# Fitting a helical minibinder to a HypC-family chaperone

A lone histidine sits on a strand of this binding site, among methionines, phenylalanines and other mostly nonpolar residues. The target is a bacterial hydrogenase formation chaperone of the HypC/HybG/HupF family, and the binder is an 81-residue minibinder with three helices.

Target sequence: MCLGIPGRVIEVHGEDPRMGVVDFDGVRREVCLAFAPDADVGQYVIVHVGFAISTVDEEEAARTLAVIRAIPDALAAELGADEEPPVPAGRHPAAGMEGTP

Starting binder: PLPYSSFPSQAEYLRYLMRADRREKIRGLRELRRAEAAELRYLERRRRALGGPDPVIDTAIDIERRAIRAIDRYLARLRNQ

Computed backbone of the complex, before any changes:
């Protein structure tokens, strides 16, 4: 189950697409902002599968986060899936290399 | 499902996709939309099986619907270029 994780935009950079850095309680991730054109620094966004899908106010962000935190390991799983550094395009996956932690 | 294996994260895949030519961008976004729609159908089945409200599943359904709407808005803009 893929969730939407609320976080606060702390940086916006680039164009076509706009990208941002989103803070999830001290964990920072790069997020695509192409689908949320109104997102700007200081605003809360819902991040789903690497992109911001909407802006939300602080109260909604807190409510959504509380729901997600009630699910064992869900927040860590969602943030962990996006943590690996980029690799050059065109490489196929290394089958069986490195287990998950 | 996981991101394409040639990219370490969905954010990097989306960065690549959003810089691709219009045809490749449309193809990739349609594929992403199909995955979101399949997840939504799964969640809706789970919701019906519960027979009542559940804040976790209801939140997940809302998120999937928002994601699909965001993809559709972007696809519509690409069509008008």
């Amino acid at each position: 189950m893929c969730l939407g994780i609320p976080g606060r935009v702390i940086e916006v950079h680039g164009e076509d697409p706009r990208m941002g850095v989103v803070d999830f309680d001290g964990v920072r991730r790069e997020v695509c902002l192409a689908f949320a054109p109104d997102a700007d620094v200081g605003q809360y966004v819902i991040v789903h599968v690497g992109f911001a899908i909407s802006t939300v106010d602080e109260e909604e962000a807190a409510r959504t986060l509380a729901v997600i935190r009630a699910i064992p390991d869900a927040l860590a799983a969602e943030l962990g899936a996006d943590e690996e550094p980029p690799v050059p395009a065109g490489r196929h996956p290394a089958a069986g290399m490195e287990g998950t932690p | 499902p996981l991101p394409y294996s040639s990219f370490p994260s969905q954010a990097e895949y989306l960065r690549y996709l959003m810089r691709a030519d219009r045809r490749e961008k449309i193809r990739g976004l349609r594929e992403l939309r199909r995955a979101e729609a399949a997840e939504l159908r799964y969640l809706e089945r789970r919701r019906r099986a519960l027979g009542g409200p559940d804040p976790v599943i209801d939140t997940a359904i809302d998120i999937e619907r928002r994601a699909i709407r965001a993809i559709d808005r972007y696809l519509a803009r690409l069509r008008n270029q």

All structures and binding effects described here are computed, not measured. Each design makes one or two swaps in the best binder so far, the incumbent, and is judged against it.

## Around the target's Phe35 and His48

Given glutamate in place of both Arg19 in helix 1 and Ala70 in helix 3, the model would expect greatly diminished binding. In the incumbent, Arg19 rests against the target's Pro17, while Ala70 grazes its Phe35 and Ile53. The new design has no reliable bound structure to inspect. A charge beside those nonpolar side chains is plausibly costly, but either swap could be responsible, and neither is kept.

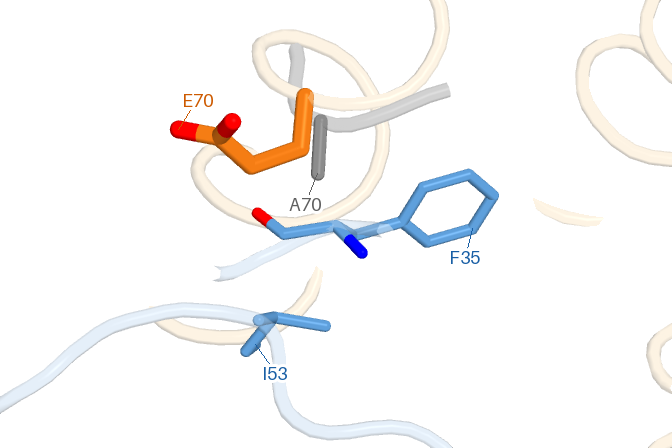
Glutamate in place of Ala70, with the old side chain gray, the new one orange, and the target's Phe35 and Ile53 blue. Here and below, any dashes link polar atoms that lie close in one sampled model; the text follows the consensus of the predictions, so the two can differ.

For aspartate in place of Glu36 in helix 2, the model expects binding to hold about level. The shorter acid keeps the hydrogen bond to the target's His48 but no longer packs against it. The binder shifts, gaining contact along helix 3 and losing some along helix 1, changes that may offset each other. The incumbent stays.

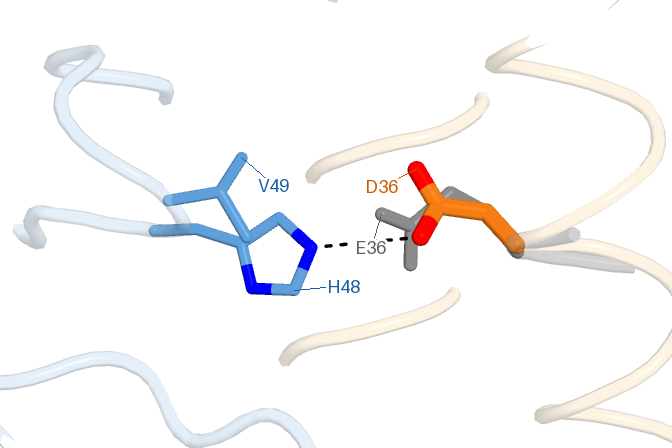
Aspartate in place of Glu36, beside the target's His48 and Val49.

## Near the target's amino terminus

If I had to sum up asparagine in place of Ser5 and aspartate in place of Glu39 in a word, the prediction would be neutral. Asn5, in the binder's opening loop, only brushes the target's Arg91. In helix 2, Asp39 settles against the target's Met1, which Glu39 hardly reached. As the binder shifts, its Arg46 forms a salt bridge with the target's Glu78, but its Ala60 leaves Met1. Neither swap is carried forward.

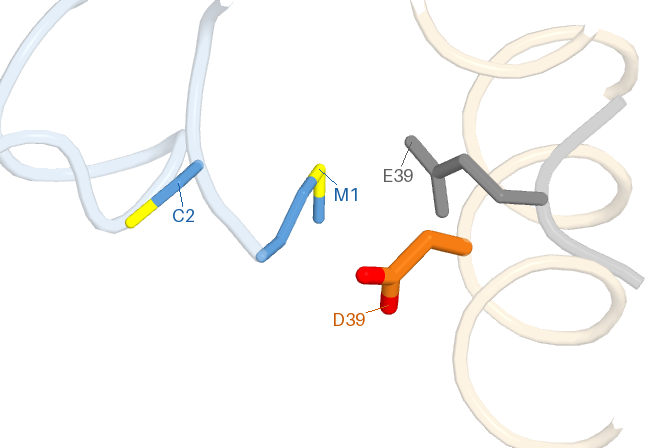
Aspartate in place of Glu39, near the target's Met1 and Cys2.

## Across the target's strands

Tryptophan in place of Arg15 with asparagine in place of Leu29, compared with the incumbent, is predicted to enhance affinity. Arg15, in helix 1, lies against the target's Met19 and forms a salt bridge with its Glu30. Tryptophan gives up that bridge and covers both Met19 and Cys32, sulfur-containing side chains that suit an aromatic ring. In helix 2, Asn29 loses most of leucine's contact with the target's Phe35, and the binder shifts. Tryptophan looks the likelier source of the gain, though this design cannot separate the two. Both swaps enter the incumbent.

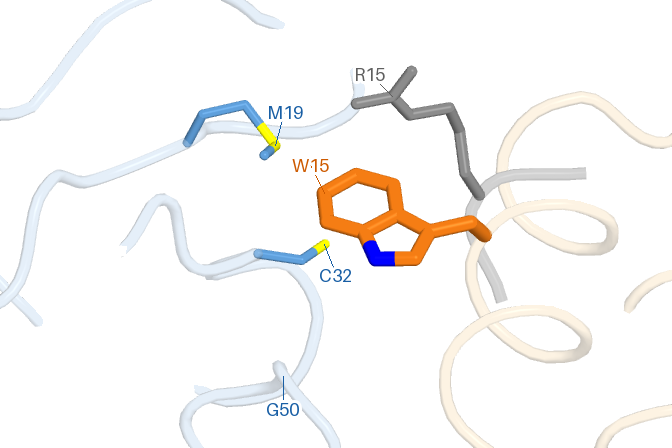
Tryptophan in place of Arg15, with the old binder laid onto the new pose, near the target's Met19, Cys32 and Gly50.

Given glycine in place of both Ala11 and Arg66, the model would expect sharply diminished binding. In helix 1, Ala11 loses the methyl group that meets the target's Val49. In helix 3, Arg66 packs against the target's Ile53 and Ser54 and hydrogen-bonds to the latter, whereas glycine merely skims Ile53. Glycine also tends to destabilize helices, which may add to the cost. New contacts elsewhere do not compensate, and both swaps are dropped.

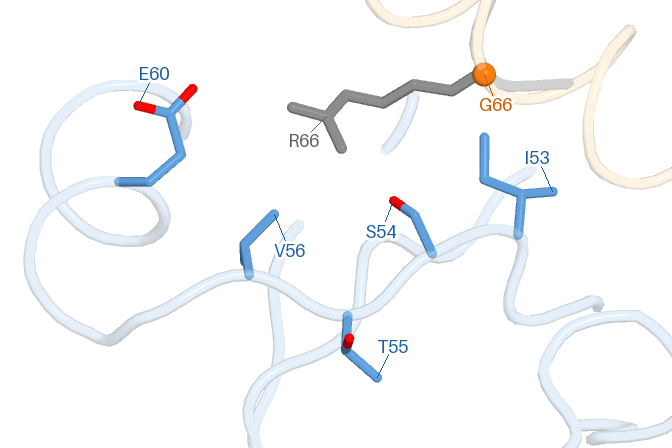
Glycine in place of Arg66, near the target's Ile53, Ser54 and Glu60.

## Facing the target's His48

For glutamate in place of Gln10 and leucine back in place of Asn29, the model expects binding to rise. In helix 1, Glu10 keeps glutamine's contact with the target's Val49 and adds packing and a hydrogen bond to His48, whose ring can donate to a carboxylate. The binder shifts, and its Glu36 loses its own bond to that histidine. Meanwhile the binder's Leu29 and Met18 regain the target's Phe35. Either swap could contribute, and both are carried forward.

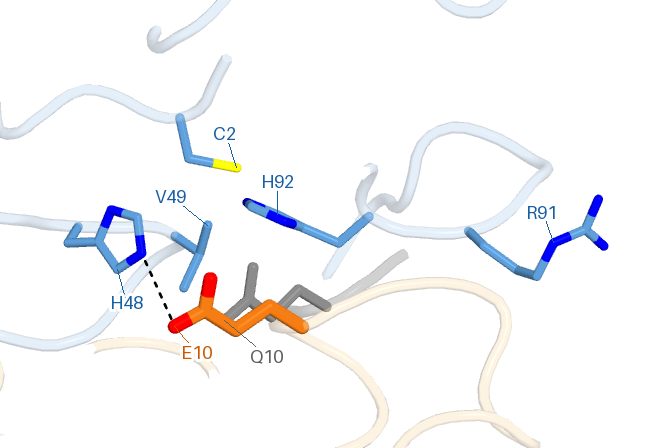
Glutamate in place of Gln10, near the target's Cys2, His48 and Val49.

In a word, the prediction for histidine in place of Glu36 is better. Glu36 by now has only a glancing contact with the target's His48, while His36 packs against it. In helix 3, Ala60 also picks up the target's Met1, and Ile63 its Cys2. With Glu10 supplying the hydrogen bond, a compact ring may serve here better than a second acid. This swap stands alone, so it earns the credit and joins the incumbent.

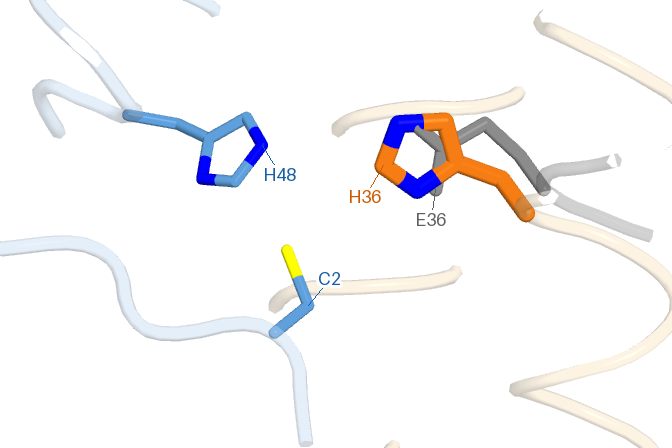
Histidine in place of Glu36, beside the target's Cys2 and His48.

Tyrosine in place of both Glu12 and His36, compared with the incumbent, is predicted to reduce affinity. Glu12, in helix 1, has no consistent partner, and Tyr12 only grazes Pro85 in the target's tail. Tyr36 loses most of the packing on the target's His48, and the binder's Ala70 comes away from Phe35. The larger ring may fit position 36 poorly, although the pairing leaves that unproven. The incumbent stays.

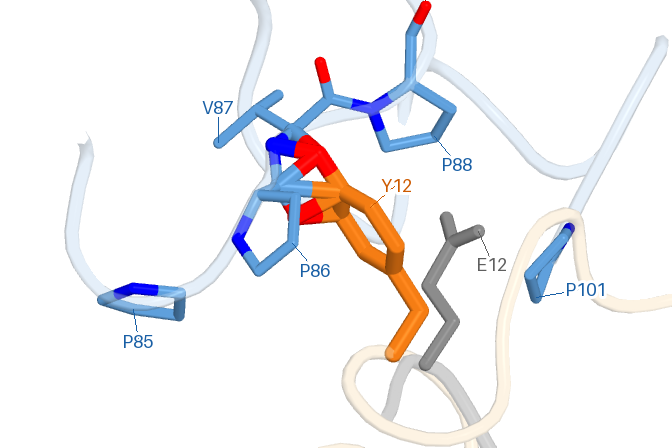
Tyrosine in place of Glu12, near the target's Pro85, Pro86, Val87 and Pro88.

## The target's Cys2 and the patch around Phe51

Given histidine in place of Glu39 and lysine in place of Ile63, the model would expect severely diminished binding. In the incumbent, Glu39 hydrogen-bonds to the backbone of the target's Met1, and Ile63 nestles against its Cys2, Leu3 and Gly4. The model cannot place the new design with confidence. Burying a lysine charge where isoleucine sat is a plausible cause, as is losing the backbone bond. Neither swap is kept.

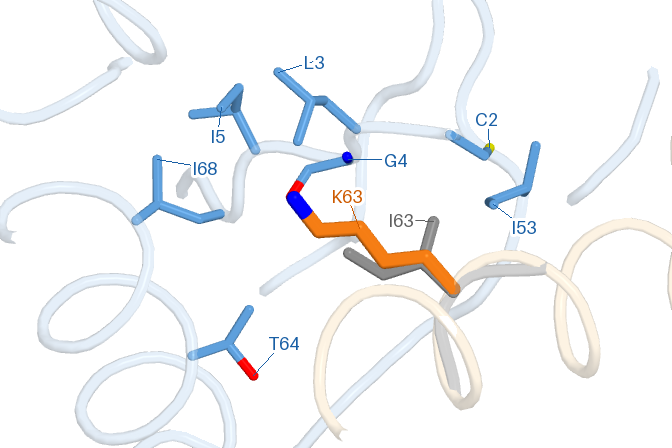
Lysine in place of Ile63, with the variant laid onto the earlier design's pose, near the target's Cys2, Leu3 and Gly4.

For arginine back in place of Trp15, the model expects binding to fall. Tryptophan spans the target's Met19, Cys32 and Phe51, while arginine just brushes Phe51 and does not recover its earlier salt bridge. This single reversal isolates the value of Trp15 and suggests that the patch prefers a broad nonpolar surface to a flexible, charged chain. Tryptophan stays.

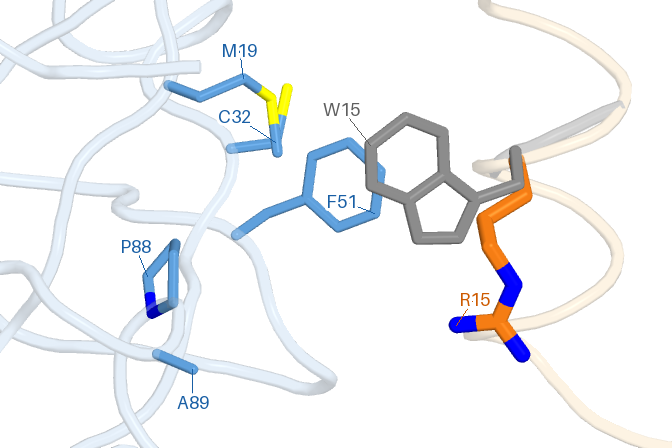
Arginine in place of Trp15, near the target's Met19, Cys32 and Phe51.

If I had to sum up phenylalanine in place of Glu64 and tryptophan in place of Arg77, the predicted verdict would be worse. Both original residues sit in helix 3 and hydrogen-bond to the target's backbone, Glu64 at Cys2 and Arg77 at Ala34. They also pack against Cys2 and Pro37, respectively. Phe64 scarcely meets Cys2, Trp77 finds no lasting partner, and the binder shifts. Aromatic bulk seems a poor substitute where backbone groups offer polar bonds, and the pair is dropped.

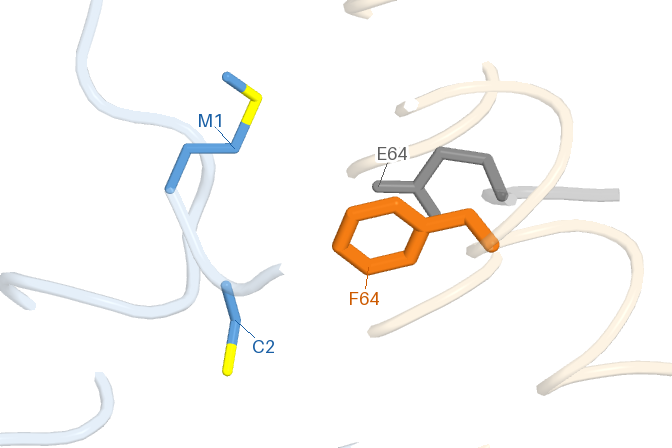
Phenylalanine in place of Glu64, near the target's Met1 and Cys2.

## Helix 1 and the target's His48, Val49 and Phe51

Leucine in place of Ala11 with methionine in place of His36 is predicted to reduce affinity greatly relative to the incumbent. Leu11 packs against the target's Val49 and Phe51, which alanine only skims. However, Met36 has no stable contact, and packing is lost between the binder's Glu10, Leu29 and Ile63 and the target's His48, Phe35 and Cys2, respectively. Losing the histidine ring may be the cause, or leucine may act as a wedge. Added contact at one position need not help the whole interface, and the incumbent stays.

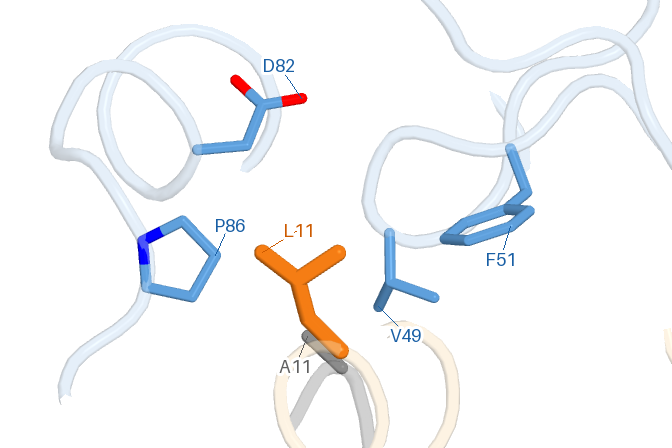
Leucine in place of Ala11, near the target's Val49 and Phe51.

Given leucine in place of Glu10 and isoleucine in place of Trp15, the model would expect much diminished binding. Leu10 retains the target's Val49 but cannot hydrogen-bond to His48. Ile15 retains the target's Met19 but misses Cys32 and Phe51. The binder shifts, and helix 3 loses packing on the target's Cys2 and Pro37. Both swaps remove interactions, so both may share the blame, and neither is kept.

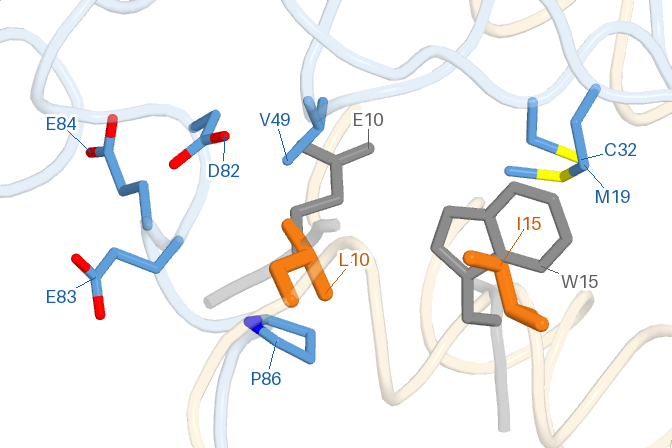
Isoleucine in place of Trp15 and leucine in place of Glu10, with the old binder laid onto the new pose, near the target's Met19, Cys32 and Val49.

For leucine in place of Trp15, the model expects binding to fall. Leucine loses the target's Met19 and Cys32 and keeps only a light touch on Phe51. Being nonpolar is apparently not enough. Taken with arginine and isoleucine, this suggests that the reach and flat face of tryptophan's ring system matter, and Trp15 remains.

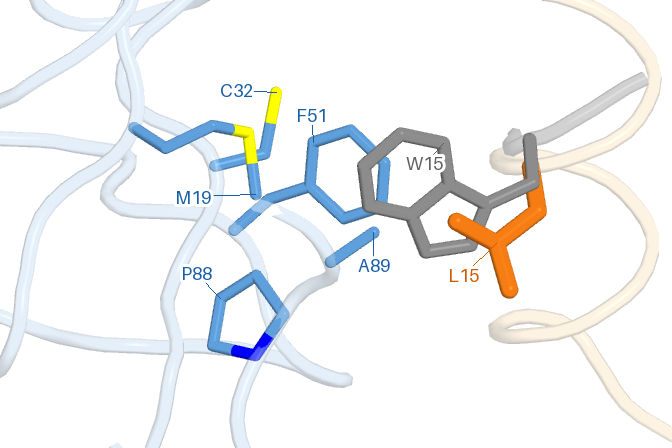
Leucine in place of Trp15, near the target's Met19, Cys32 and Phe51.

Summed up briefly, the prediction for glutamine in place of Glu10 and aspartate in place of Glu64 is far worse. Gln10 still hydrogen-bonds to the target's His48 and meets Val49, but lacks the charge and the packing on the histidine. Asp64, one carbon shorter than glutamate, loses the target's Cys2 altogether. Helix 3 also loses packing on the target's Val67 and Phe35. Charge at position 10 and reach at position 64 may both count, and these seemingly mild swaps are discarded.

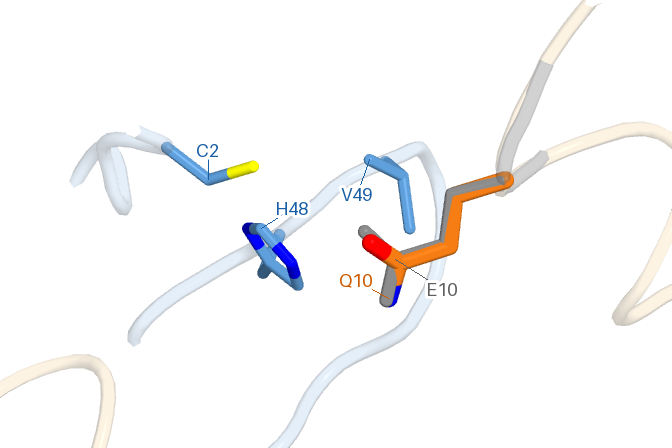
Glutamine in place of Glu10, near the target's Cys2, His48 and Val49.

Phenylalanine in place of Leu14 in helix 1, compared with the incumbent, is predicted to reduce affinity. The ring keeps leucine's contacts with the target's Phe35 and Phe51 and adds Val49, so the contacts do not explain the decline. Leucine stays.

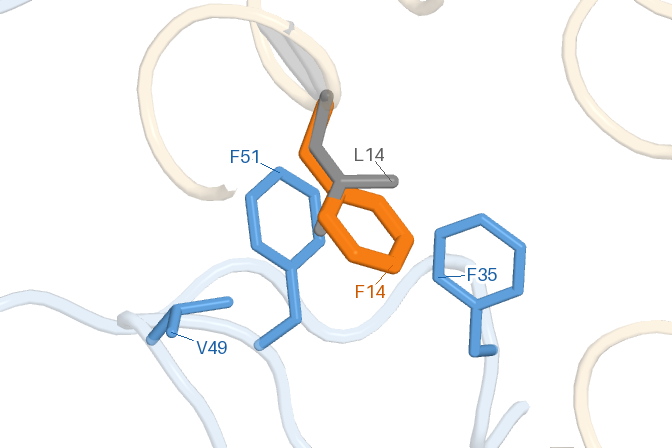
Phenylalanine in place of Leu14, near the target's Phe35, Val49 and Phe51.

## The whole interface

The best design overall has glutamate in place of Gln10, tryptophan in place of Arg15 and histidine in place of Glu36. It is predicted to bind far better than the start, and its interface is modelled with confidence.

Final binder: PLPYSSFPSEAEYLWYLMRADRREKIRGLRELRRAHAAELRYLERRRRALGGPDPVIDTAIDIERRAIRAIDRYLARLRNQ

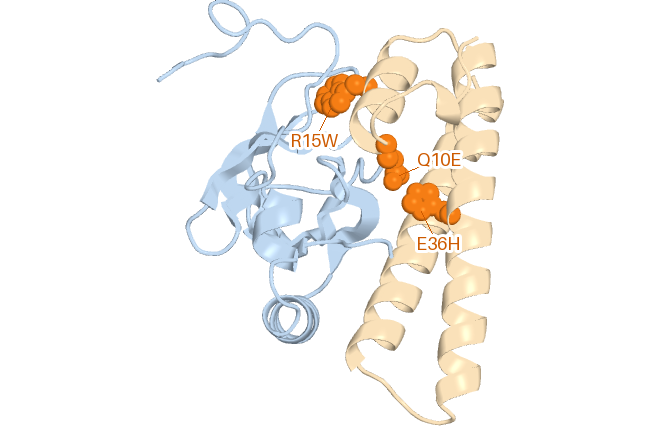
The whole final complex, with the target pale blue, the binder pale orange, and side chains that differ from the start as orange spheres.

The predictions favor a broad aromatic side chain at binder position 15, where tryptophan covers the target's Met19, Cys32 and Phe51. They also favor histidine at 36 against the target's His48, and leucine over phenylalanine at 14 against its Phe35 and Phe51. Single swaps support each of these choices.

The remaining preferences rest on paired swaps and modelled contacts. The binder's nonpolar Met18, Leu29, Ala70 and the ring of Tyr74 gather around the target's Phe35, while Ile63 lies against its Cys2, Leu3 and Gly4. Long polar side chains supply the hydrogen bonds: Glu10 to the target's His48, Glu39 and Glu64 to its amino-terminal backbone, Arg77 to the backbone of its Ala34, and Arg66 to its Ser54, with a salt bridge to Glu60.

With that same caution, the predictions argue against charges at binder positions 63 and 70, glycines in the contacting helices, and shorter or aromatic substitutes for Glu64. They favor side chains whose shape and polarity match the local surface over bulk added simply to make more contact.